Biochemist: The starting design is an 84-residue minibinder: NKKKKLKKKMKKIIKEFAKKLKKIKKKKKKEGMSYEDVLKEAEKAYKKSKKKAKKVLKGKERELVNFVLFTLHIYLQIFVYLNQ

Its target is an endonuclease, or possibly one domain of it: MPDFVLIKKDGSKMYLELKGRFTASDRVKMKRIKKCYPTLDIRMVFQMGTNRITKVSKTTYMQWCAKEGILAYDCKGKPAHIPTEWLEELR

How does the binder sit?

Structural biologist: It lays its third helix across target strands and loops. In the middle, binder Phe67, Phe70, Thr71, Ile74, Tyr75 and Ile78 cover a hydrophobic patch around target Phe4, Leu6, Leu18 and Ala80. At one end, binder Glu63 pairs with target Arg21; at the other, binder Tyr81 and Leu82 meet target Leu87, Glu88 and Leu90. All structures and binding changes here are computed predictions, not observations.

Biochemist: Each step modifies the working design, and only improvements carry forward. Which way does E63W shift affinity?

Structural biologist: Neither way; predicted affinity is about unchanged. Glu63 loses its salt bridge to target Arg21, and tryptophan finds no lasting partner, so that charge pair seems dispensable here.

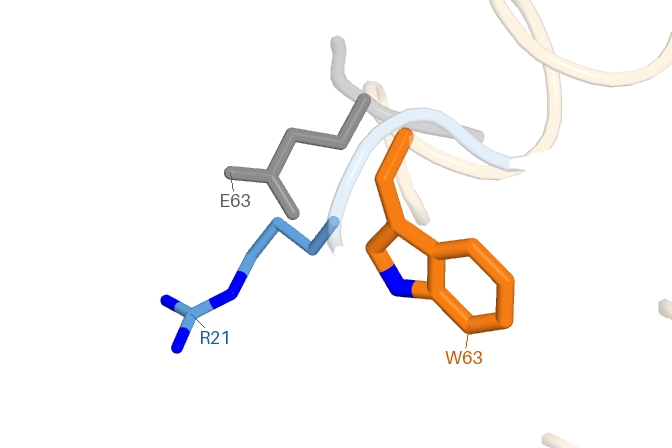
E63W beside target Arg21, with the old side chain gray, the new one orange and target residues blue. Throughout, dashed lines are the polar contacts of just the one model drawn; the description keeps to bonds found in a majority of the models.

Biochemist: Rank Y81I against the working design.

Structural biologist: The working design is predicted to bind more strongly. Tyr81 spans target Leu87 and Glu88, whereas isoleucine reaches only Leu87. The shorter, branched side chain probably covers this target helix less well.

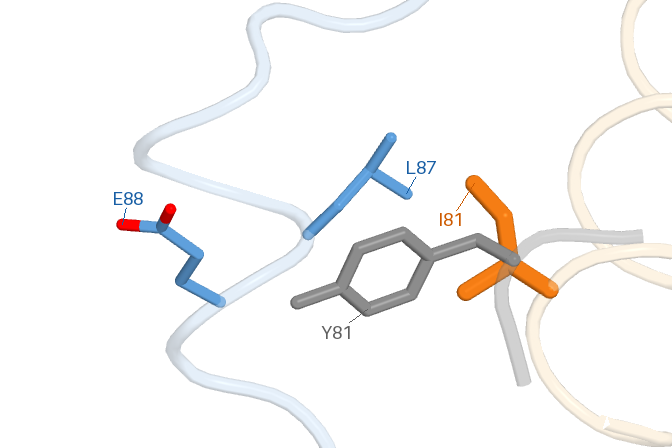
Y81I with target Leu87 and Glu88.

Biochemist: Is F67I with Q77N likely to strengthen binding?

Structural biologist: Yes, a gain is predicted, and both carry forward. Ile67 keeps phenylalanine's contact with target Leu18 and adds Lys19. The shorter Asn77 gives up target Leu87 but still rests on His81 and hydrogen-bonds to the Ile82 backbone. This step alone cannot divide the credit.

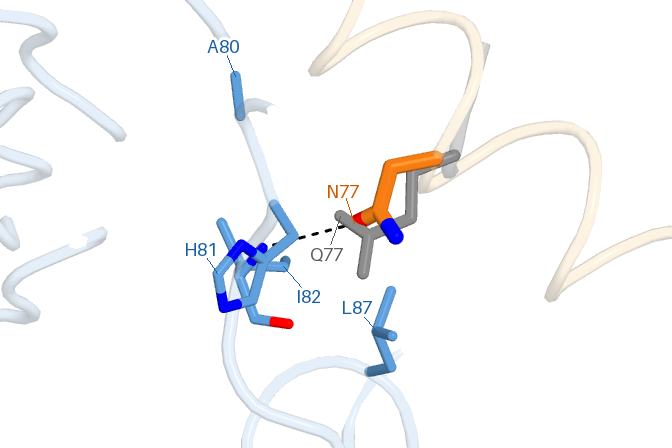
Q77N with target Ala80, His81, Ile82 and Leu87.

Biochemist: Does F70L with N77V strengthen or weaken binding?

Structural biologist: It is predicted to weaken it. Leu70 keeps target Leu18 and Ala80 but loses the ring's reach to Val45, Gln47 and Cys75. Valine's side chain cannot hydrogen-bond to target Ile82. Either loss could matter.

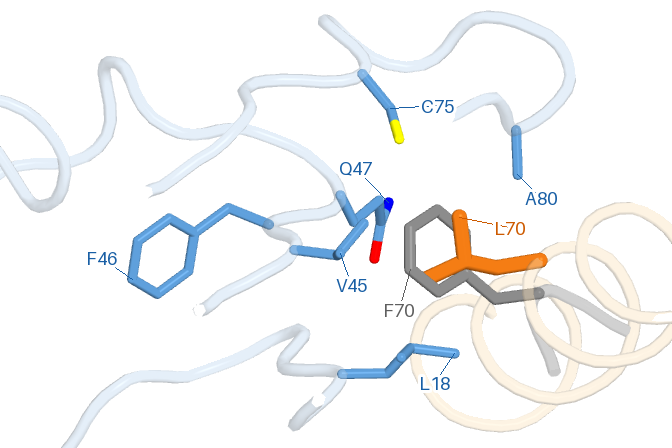
F70L with target Leu18, Val45, Phe46, Gln47, Cys75 and Ala80.

Biochemist: Which way do K9A and H73G together move affinity?

Structural biologist: Upward, by prediction, so both are kept. Position 9, in the first helix, has no stable target contact either way. His73 lies against target Pro79 and Ala80, hydrogen-bonding to the latter's backbone, while glycine only grazes Ala80. The contacts don't explain the gain.

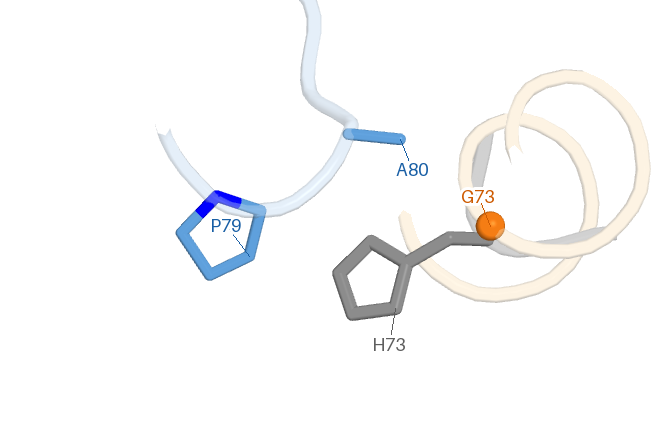
H73G with target Pro79 and Ala80.

Biochemist: Which binds more strongly, V65L or the working design?

Structural biologist: The variant is predicted to, and it becomes the working design. Neither side chain steadily touches the target. Leucine generally suits helices better than valine, so it may stabilize the binding helix.

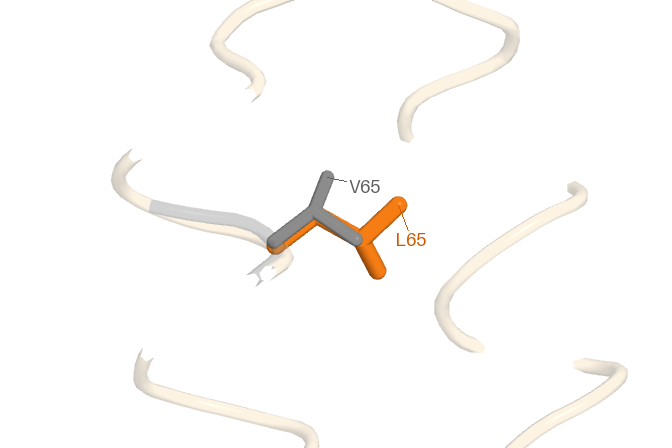
V65L, with no target residue near enough to draw.

Biochemist: Is I78L likely to strengthen binding?

Structural biologist: No, it is expected to weaken it. Ile78 now touches target Phe4, Leu6, Ile82 and Leu87; leucine keeps only the first two, and binder Tyr81 loses target Glu88. With size unchanged, the position of the branch probably matters.

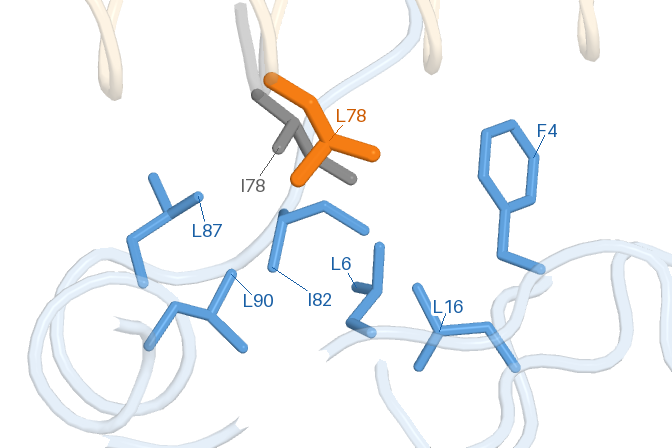
I78L with target Phe4, Leu6, Leu16, Ile82, Leu87 and Leu90.

Biochemist: Does E63H with Y81L strengthen or weaken binding?

Structural biologist: It is predicted to weaken it greatly. His63 touches target Arg21 without the salt bridge, Leu81 loses target Glu88, and binder Ile67, Thr71 and Ile78 also shed contacts. The earlier single mutations make position 81 the likelier cause, though it isn't isolated here.

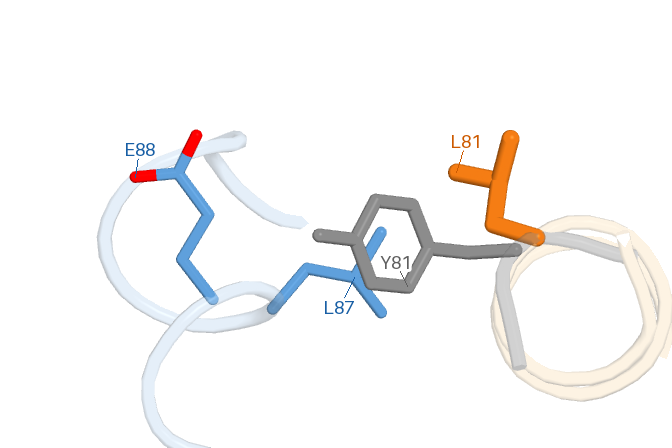
Y81L with target Leu87 and Glu88.

Biochemist: In which direction does N77H shift affinity?

Structural biologist: Neither; computed affinity holds about level, so Asn77 stays. Histidine preserves the contact with target His81 and the bond to the Ile82 backbone, and adds Leu87 without evident benefit.

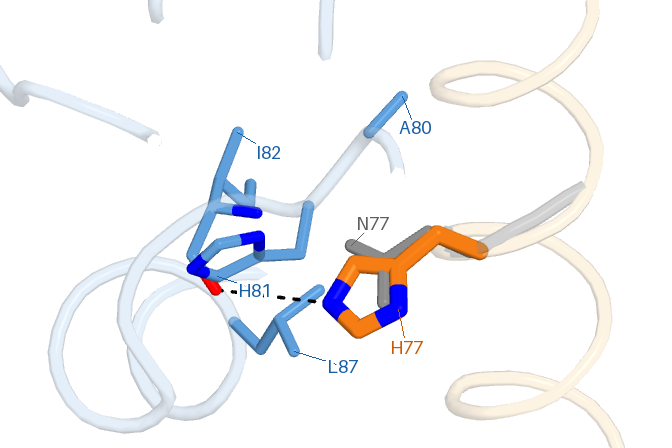
N77H with target Ala80, His81, Ile82 and Leu87.

Biochemist: How does E16D rank against the working design?

Structural biologist: They look equivalent in predicted binding. This first-helix side chain shortens but keeps its charge, and neither version makes lasting contact with the target.

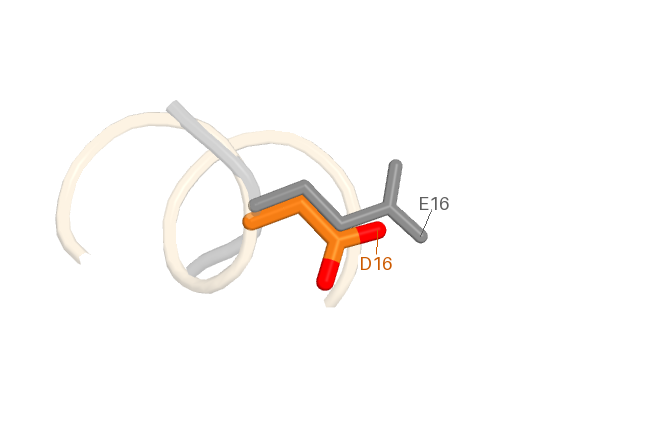
E16D, with no target residue close enough to show.

Biochemist: Is the reversion N77Q likely to strengthen binding?

Structural biologist: No, the prediction is weaker binding. Glutamine keeps the hydrogen bond and reaches target Leu87, while binder Ile78 loses that residue. Histidine reaches it without that loss, so glutamine may disturb its neighbor's packing.

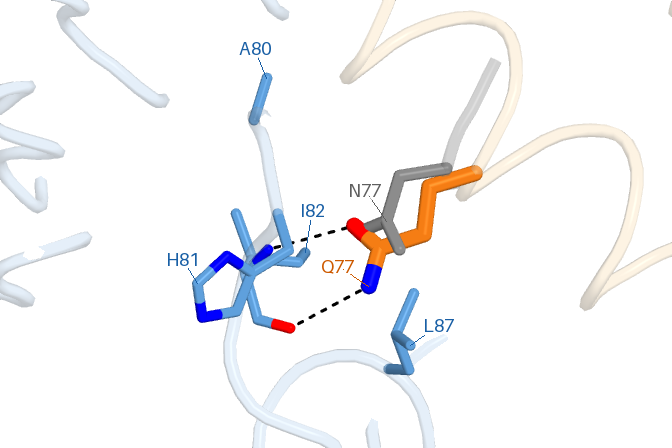
N77Q with target Ala80, His81, Ile82 and Leu87.

Biochemist: And T71I together with N77Q: stronger or weaker?

Structural biologist: Predicted to be far weaker. Ile71 touches target Phe4 and Leu18 just as threonine does, and the changes around Gln77 recur. The drop exceeds that of N77Q alone, suggesting that extra bulk at 71 fits poorly, though its partners are unchanged.

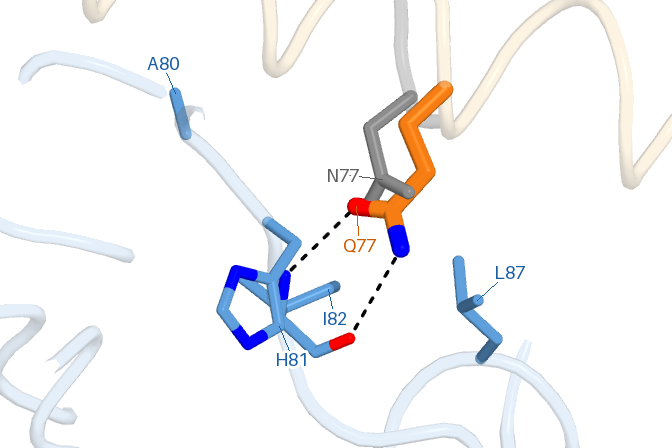
N77Q in the double mutant, with target Ala80, His81, Ile82 and Leu87.

Biochemist: Which way does F70M with I74F shift affinity?

Structural biologist: Sharply downward, by prediction. Phe70 and Ile74 both bridge target Leu18 and Ala80 at the center of the interface. The variant cannot be placed reliably, so its contacts are unknown. Losing one ring and crowding in another may spoil the fit.

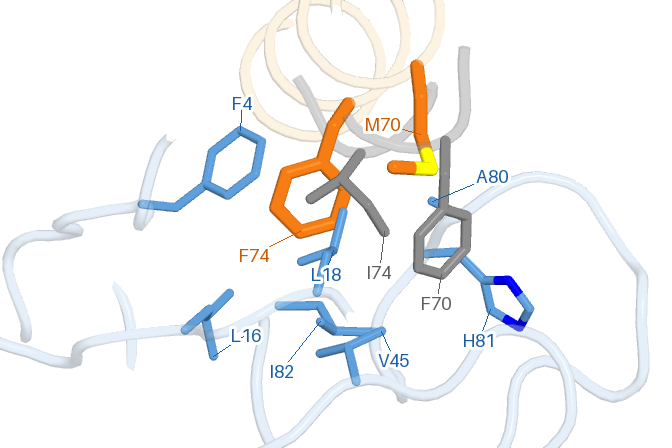
I74F and F70M with target Phe4, Leu16, Leu18, Val45, Ala80, His81 and Ile82.

Biochemist: Which binds more strongly, Y81W or the working design?

Structural biologist: Neither; modelled binding is similar, and Tyr81 stays. Tryptophan also spans target Leu87 and Glu88, so another large ring apparently serves. Binder Ile78 loses target Leu87 here too, so that loss alone is a doubtful explanation for N77Q.

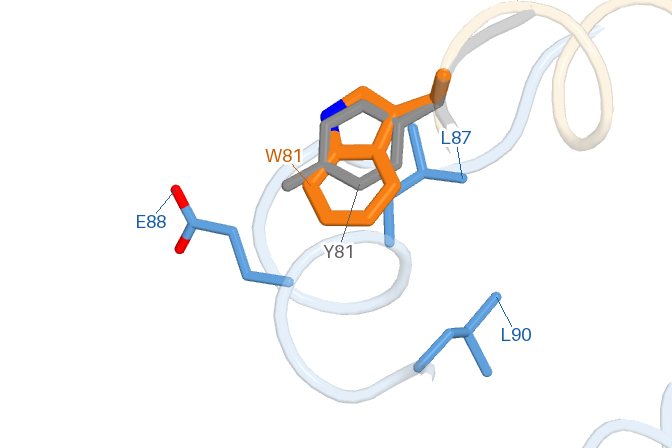
Y81W with target Leu87, Glu88 and Leu90.

Biochemist: Is G73W with N77I likely to strengthen binding?

Structural biologist: No, it is expected to weaken it severely, and no dependable bound arrangement emerges. Tryptophan may be too bulky where glycine skims target Ala80, and isoleucine cannot replace asparagine's hydrogen bond to target Ile82.

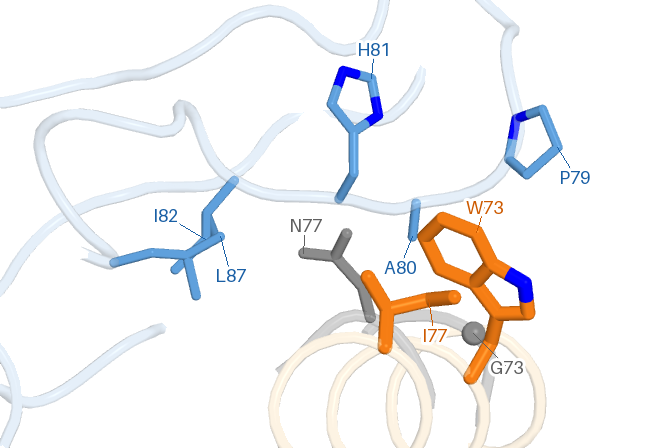
N77I and G73W with target Pro79, Ala80, His81, Ile82 and Leu87.

Biochemist: Does F70Y with N77Q strengthen or weaken binding?

Structural biologist: It is predicted to weaken it greatly, more than N77Q alone. Tyr70 gains a hydrogen bond to the target Lys78 backbone but leaves Leu18, Val45 and Phe46. Binder Ile67 and Thr71 also lose target Leu18, while Gln77 behaves as before. The hydroxyl may pull the ring from its hydrophobic seat.

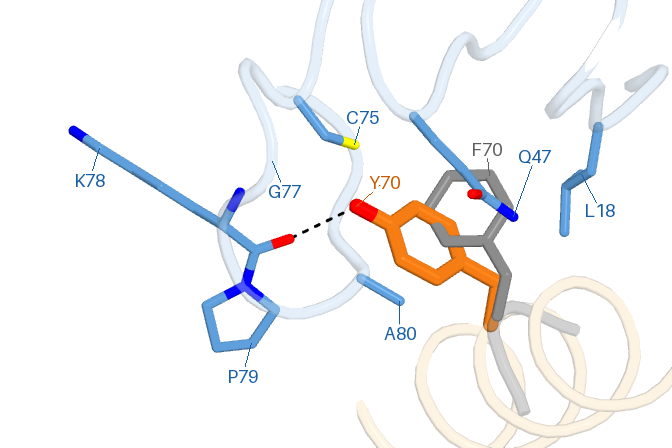
F70Y with target Leu18, Gln47, Cys75, Lys78 and Ala80.

Biochemist: Where do N66L and Y81F together take affinity?

Structural biologist: Downward; predicted affinity drops steeply. Asn66 only brushes target Gln47, whereas Leu66 makes a backbone hydrogen bond with it. Phe81 keeps target Leu87 and Glu88 and adds Thr84, and binder Glu43 and Tyr46 reach target Pro79. These added contacts don't account for the drop, and neither mutation can be singled out.

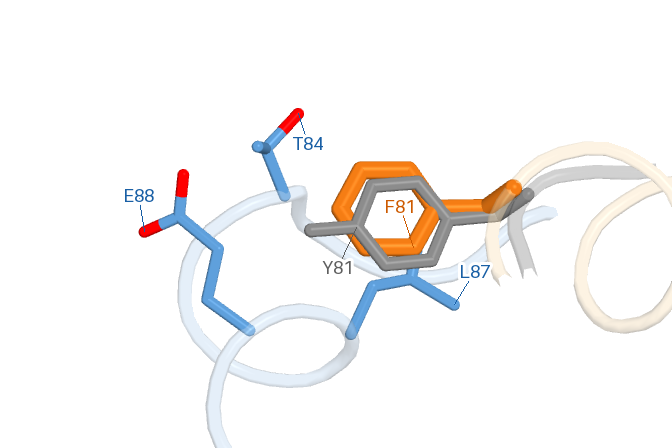
Y81F with target Thr84, Leu87 and Glu88.

Biochemist: Which design comes out best overall?

Structural biologist: The one carrying K9A, V65L, F67I, H73G and Q77N, with a confidently modelled interface and far better predicted binding than the start: NKKKKLKKAMKKIIKEFAKKLKKIKKKKKKEGMSYEDVLKEAEKAYKKSKKKAKKVLKGKERELLNIVLFTLGIYLNIFVYLNQ

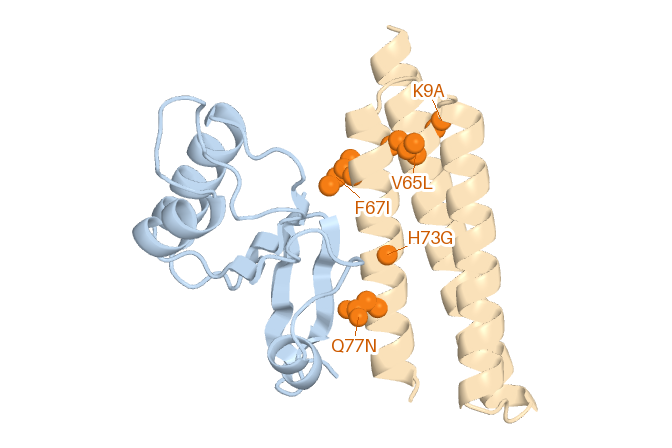
The final complex, with the target pale blue, the binder pale orange and side chains that differ from the start as orange spheres.

Biochemist: What does this target want from a binder?

Structural biologist: The predictions favor a helix closely fitted to the hydrophobic surface around target Phe4 and Leu18: phenylalanine at binder position 70, a small threonine at 71, and isoleucines at 67, 74 and 78. Position 77 does best with asparagine or histidine bonding to the target Ile82 backbone, and 81 with tyrosine or tryptophan across target Leu87 and Glu88. Leucine is favored at 65 without steady contact, while the salt bridge from 63 looks optional.

They argue against leucine at 78, glutamine at 77 and isoleucine at 81. Replacing Phe70, enlarging 71, 73 or 74, or making 77 hydrophobic also looks unfavorable, although that evidence comes only from paired mutations.